Side-chain replacements in a nanobody modelled against a Lacibacter PC4 domain protein

The nanobody covered a surface made of a helix, a neighbouring strand and the adjoining loops, where hydrophobic side chains lay among polar and basic ones. The target was the transcriptional coactivator p15 (PC4) C-terminal domain-containing protein from Lacibacter, possibly just one domain of it.

Target sequence: MSSNSFHIMVETKTKGKFRMEVEHYYSSAQVERFKIKGKNDRYILMEKRLDLKRQPWKVTKVDINTSNYQEAAMALRDMQDAIDSYLNQKGNKKEP

Starting nanobody: EVQLVESGGGLVQAGGSLRLSCVASGIDYDYFLMAWYRQPPGNERDWVATIYNGNTHYADSVKGRFTVSRDNAKNTLYLQMNSLEPEDTATYYCWDLNYQIWGQGTLVTVSS

All structures and outcomes here came from computation, and none was measured in an experiment. Numbering runs sequentially along each chain and follows no antibody scheme. Every replacement was in the nanobody, and each round was compared with the best design so far, called the reference.

Round 1, L33V+L97V+Y99S, scored far below the starting design. In CDR3, L97 had packed against target V62 and L76, and Y99 against target K58, while L33 in CDR1 only grazed target Y69. All the new side chains were smaller, so lost packing was a plausible cause, but the variant had no reliable pose to inspect.

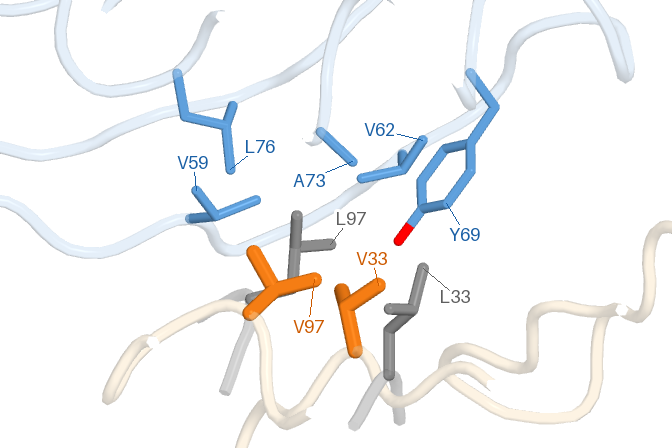
L97V and L33V near target V62, Y69 and L76, with old side chains gray, new ones orange and target residues blue. Each close-up shows one of several predicted models, with close polar atoms joined by dashes; the text goes by what most predictions agree on, which may be fewer bonds.

F32D+L33I+Y52P, in round 2, was predicted to be neutral, and the reference stayed. D32 gave up the phenylalanine's packing on target T60 and V62, and P52 in CDR2 lost the tyrosine's hydrogen bond to the target V62 backbone. Meanwhile I33 settled against target Y69, framework Y37 met target Q70, and Y99 hydrogen-bonded to target K58. The gains may have offset the losses.

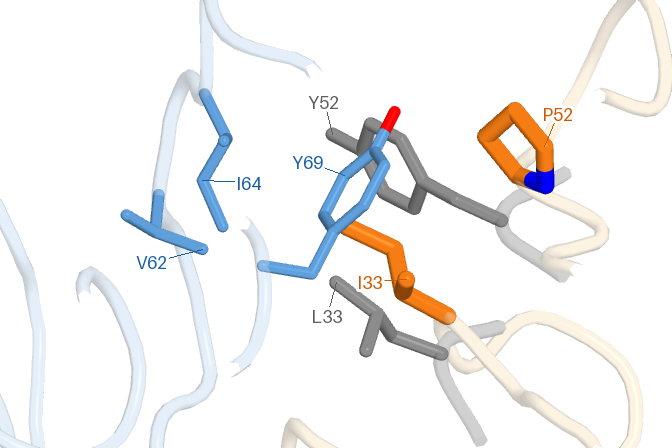
L33I and Y52P beside target V62, I64 and Y69.

Round 3 tried T50G+Y99S+Q100L, which was expected to reduce affinity sharply. T50 had rested on target Y69 and Y99 on target K58, while Q100 lay against target L76 and R77 and hydrogen-bonded to Q80. Glycine and serine offer little to pack with, and leucine cannot make that bond. With no dependable pose, the blame could not be divided.

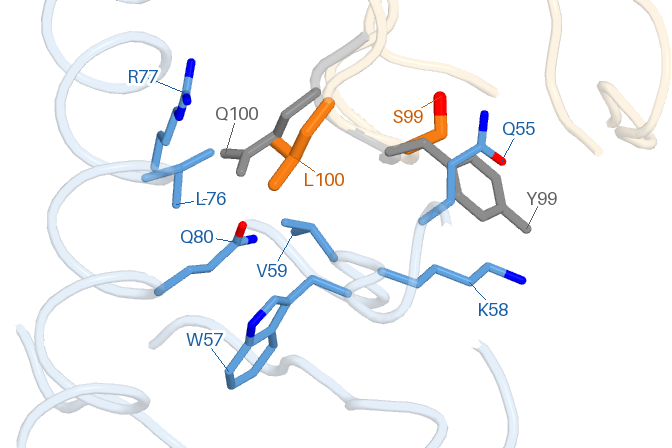
Q100L and Y99S, laid onto the reference pose, near target K58, R77 and Q80.

In round 4, H57M+L97Y was predicted to be highly damaging. Nanobody H57 had hardly reached target Y69, whereas L97 sat against target V62 and L76. A bulky, polar-tipped tyrosine may have fitted that hydrophobic spot poorly, although it was not tested alone and no convincing complex emerged.

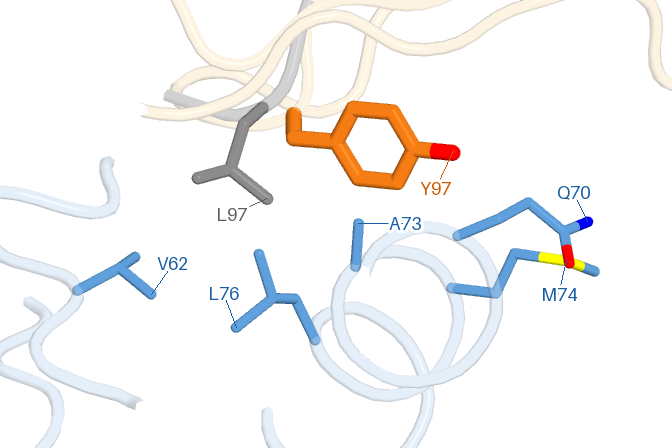
L97Y among target V62, A73 and L76.

Round 5 made the single replacement Q100R, which was predicted to boost binding greatly and became the reference. The arginine packed on target R77 despite their like charges, and lacked the glutamine's bond to target Q80. Elsewhere, Y37 and W95 gained packing on target Q70, Y52 moved its hydrogen bond from the backbone of target V62 to that of I64, and nanobody V2 lost its bond to target Q55. The local contacts did not explain the gain, which may have come from this wider resettling.

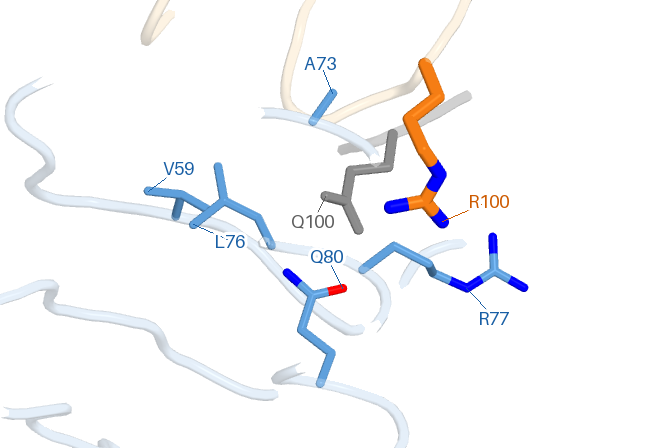
Q100R next to target L76, R77 and Q80.

N55H, in round 6, scored below the reference. Neither asparagine nor histidine at this CDR2 position made lasting contact with the target, so the interface offered no explanation.

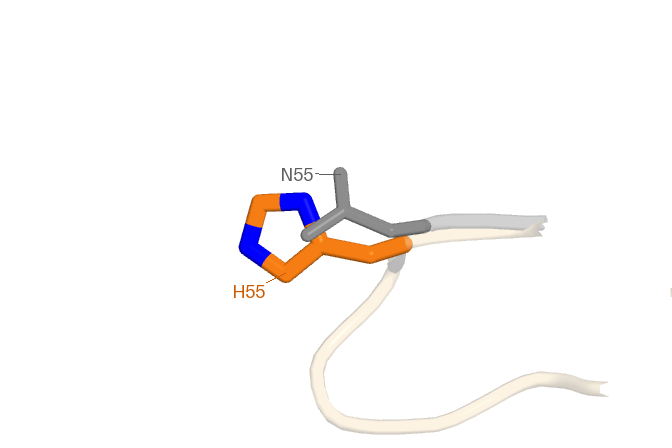
N55H, with no target residue near enough to be drawn.

Round 7 combined L33Y+Y52G+R100V and was predicted to be strongly deleterious. The pose shifted: Y33 lay on target V62 and I64, whereas the leucine had lain on Y69, and G52 lost the bond to the target I64 backbone. V100 still touched target R77 and made a backbone hydrogen bond with it. F32, however, came away from target V59, T60 and K61. New hydrogen bonds from the framework apparently could not make up for the weaker hold on the strand.

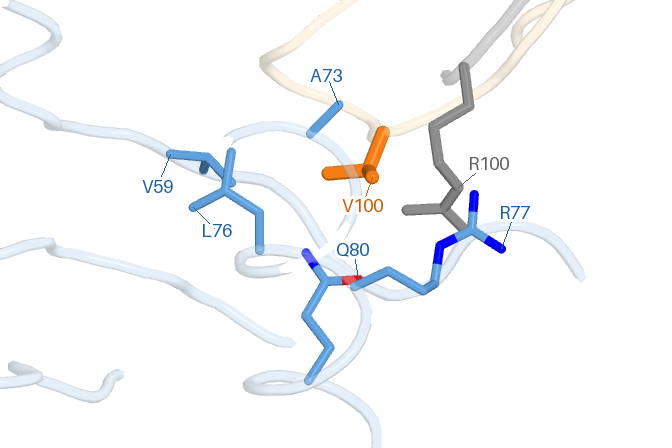
R100V near target A73, R77 and Q80.

For Y99E in round 8, the prediction was a large drop in affinity. The tyrosine, then packed on target Q55, gave way to a glutamate that formed a salt bridge with target K58. At the same time, Y37 left target Q70 and Y52 lost its bond to target I64. An exposed ion pair pays a price for shedding water, and here it seemed a poor substitute for an aromatic ring.

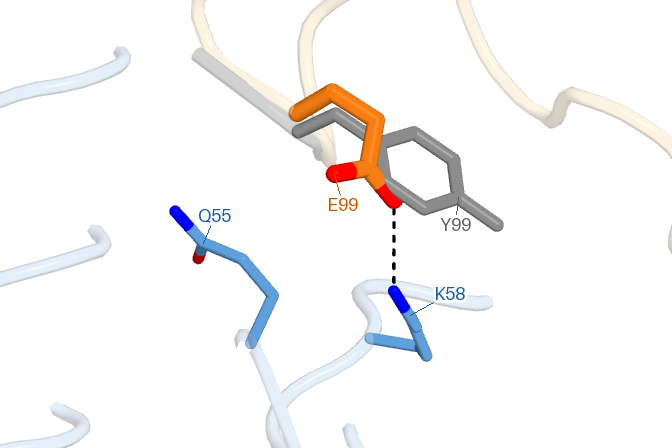
Y99E with target Q55 and K58.

Round 9 tested L97V by itself, and it scored far below the reference. The leucine had packed on A73 and L76 of the target helix, and the valine variant could not be placed with confidence. Valine is also hydrophobic but is shorter and branches nearer the backbone, which suggested that reach and shape mattered here.

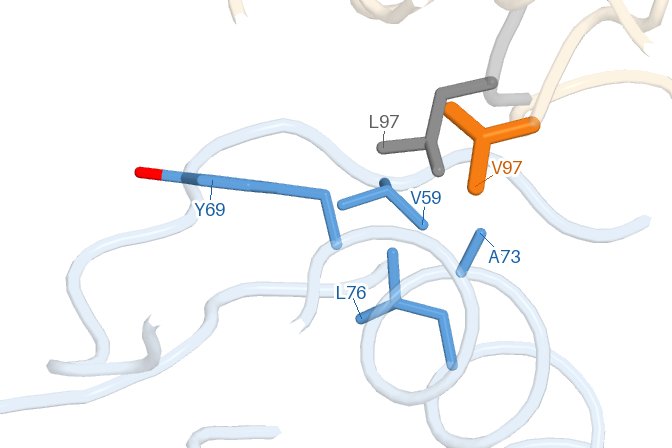
L97V facing target V59, A73 and L76.

H57W+R100Y, in round 10, was predicted to diminish binding severely. Nanobody H57 had only brushed target Y69, and R100 had lain along target R77. Either larger ring might have crowded the interface, but without a trustworthy pose that remained a guess.

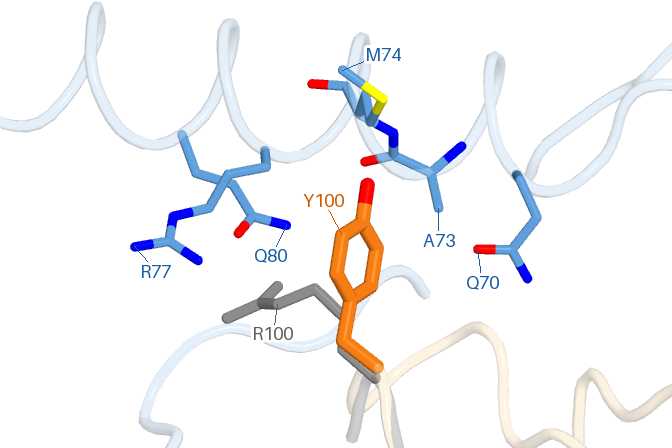
R100Y, superimposed on the reference pose, near target A73, R77 and Q80.

Round 11 brought D28A+N98S, which was predicted to be beneficial and was carried forward. Position 28 in CDR1 stayed marginal, near target K58. S98 gave up the asparagine's packing on target K58 and V59, but kept the hydrogen bond to the V59 backbone and also paired with it main chain to main chain. In addition, L33 reached target I64, T50 bonded to target Y69, and V2 regained its bond to target Q55. The smaller serine may have let CDR3 sit closer to the strand, though the two replacements were never separated.

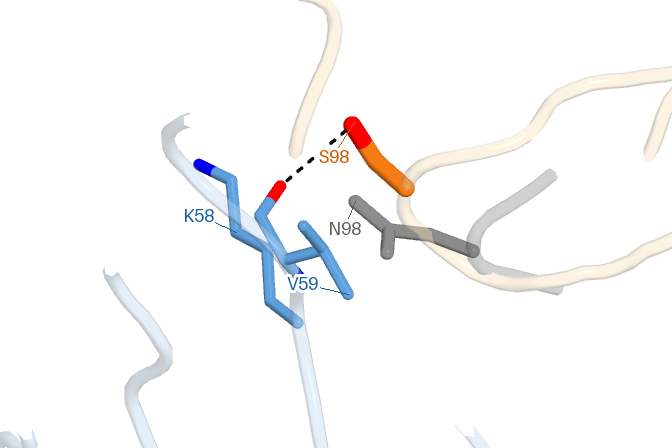
N98S alongside target K58 and V59.

In round 12, Y31L+H57K+I101L was expected to enhance affinity, and it became the reference. Position 31 had no stable target contact before or after, while positions 57 and 101 still only skimmed target Y69 and Q55, respectively. The gains appeared elsewhere, as Y29 made a backbone hydrogen bond with target K58 and Y99 packed on target W57. The effect was probably indirect and could not be assigned to one replacement.

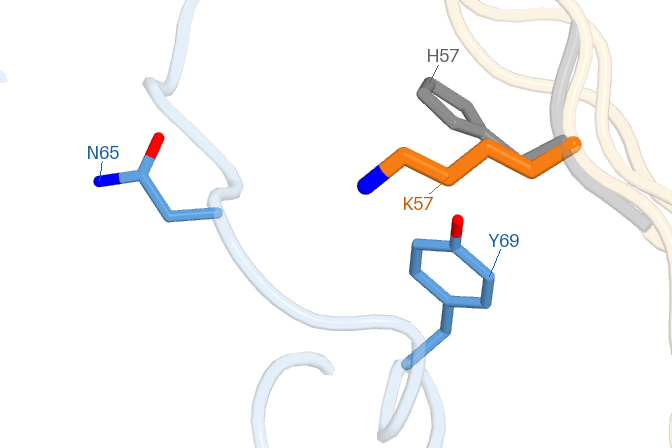
H57K near target N65 and Y69.

Round 13, F32M+L33M+Y52R, was predicted to be very damaging. F32 had spanned target V59, T60, K61 and V62, but methionine retained only V62. M33 kept target Y69 and lost I64, while R52 held on to target I64 but lost the bond to the V62 backbone. Y29 also released target K58. Flexible side chains seemed to cover this stretch less fully than those they replaced.

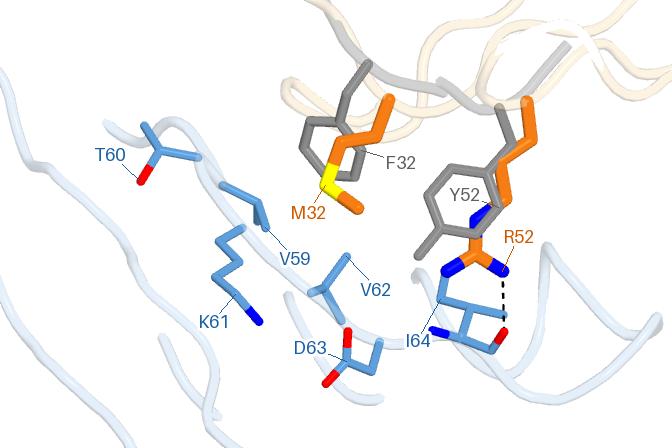
F32M and Y52R along target V59 to I64.

F32H alone, in round 14, was predicted to diminish binding. Histidine made only glancing contact with target T60, where phenylalanine had covered V59 through V62. A smaller, more polar ring probably suited this surface less well. Still, aspartate had been tolerated here in round 2, with other replacements and an earlier reference, so the preference may depend on context.

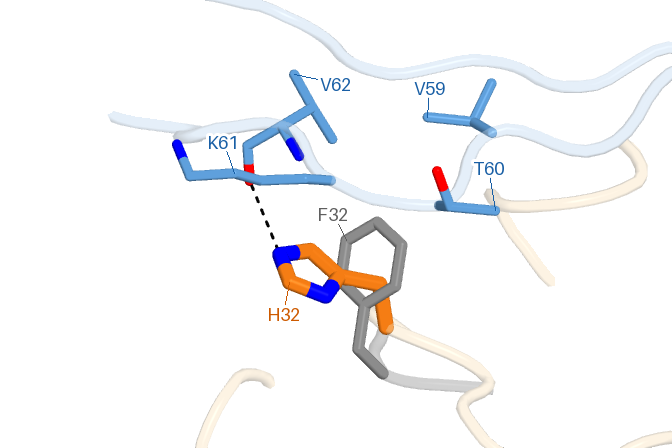
F32H beside target V59, T60, K61 and V62.

Round 15 tried Y52R+R100Q+L101I and scored below the reference. R52 preserved the bonds to the backbone of target V62 and I64 and added one to Y69, but no longer packed on I64. Q100 stayed against target A73 and R77 without the bond to Q80 that the arginine had by then acquired, and position 101 remained peripheral. L33, W47 and Y99 also lost packing, on target I64, Y69 and W57 respectively, which may have outweighed the new bond.

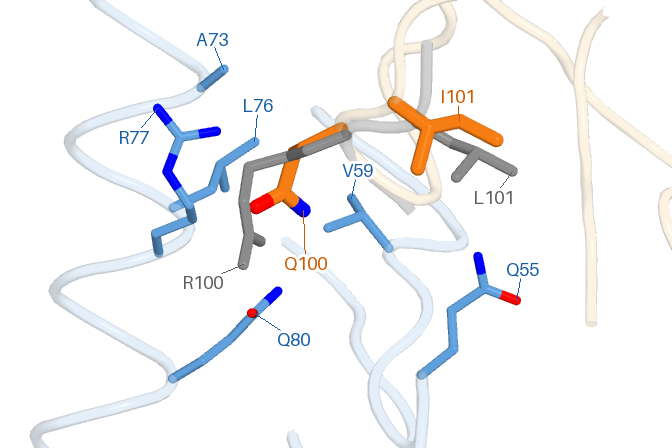
R100Q and L101I near target Q55, R77 and Q80.

In round 16, T50Y+L97H+Y99R was expected to reduce affinity drastically. T50 had packed on target Y69, L97 on target I64, A73 and L76, and Y99 on target W57 and K58. No credible pose remained. Bulk at 50, polarity at 97 and a positive charge near target K58 were all possible causes.

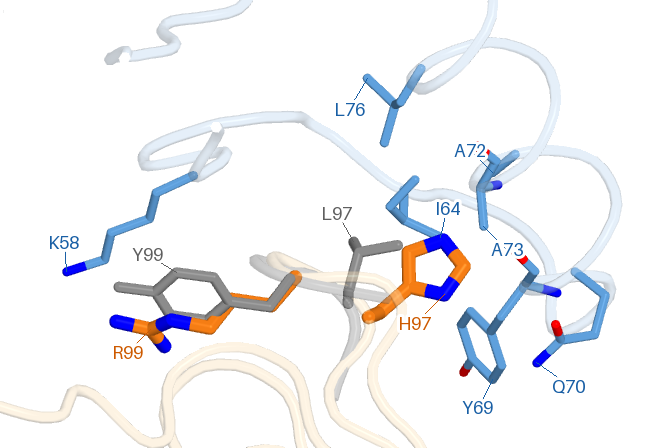
L97H and Y99R, overlaid on the reference pose, near target K58, I64, A73 and L76.

The best design overall came from round 12. It carried D28A+Y31L+H57K+N98S+Q100R+I101L and scored far above the start, with a confidently modelled interface.

Final nanobody: EVQLVESGGGLVQAGGSLRLSCVASGIAYDLFLMAWYRQPPGNERDWVATIYNGNTKYADSVKGRFTVSRDNAKNTLYLQMNSLEPEDTATYYCWDLSYRLWGQGTLVTVSS

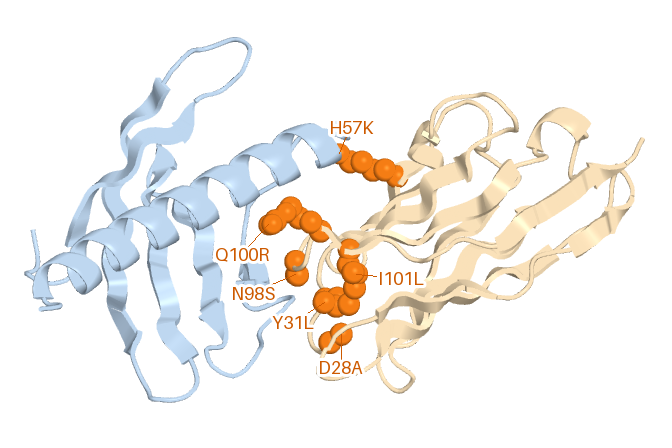
The whole final complex, with the target pale blue, the nanobody pale orange and side chains that differ from the start as orange spheres.

For this target, the predictions favored leucine at nanobody position 97, against target I64, A73 and L76, and tyrosine at 99, against target W57 and K58. They favored arginine at 100, lying along target R77 and reaching Q80, and serine at 98 bonded to the target V59 backbone, although serine was only tested with D28A. Phenylalanine at 32 covered the target strand, and tyrosine at 52 both packed on target I64 and bonded to the loop backbone. Nanobody L33, W47, T50 and W95 surrounded target Y69, while Y37, W95 and W102 met target Q70.

The clearest things to avoid, each tested alone, were valine at 97, glutamate at 99, histidine at 32 and, for unexplained reasons, histidine at 55. Charge alone was a poor guide, since a new salt bridge came with a large predicted loss and an arginine beside another arginine with a large predicted gain.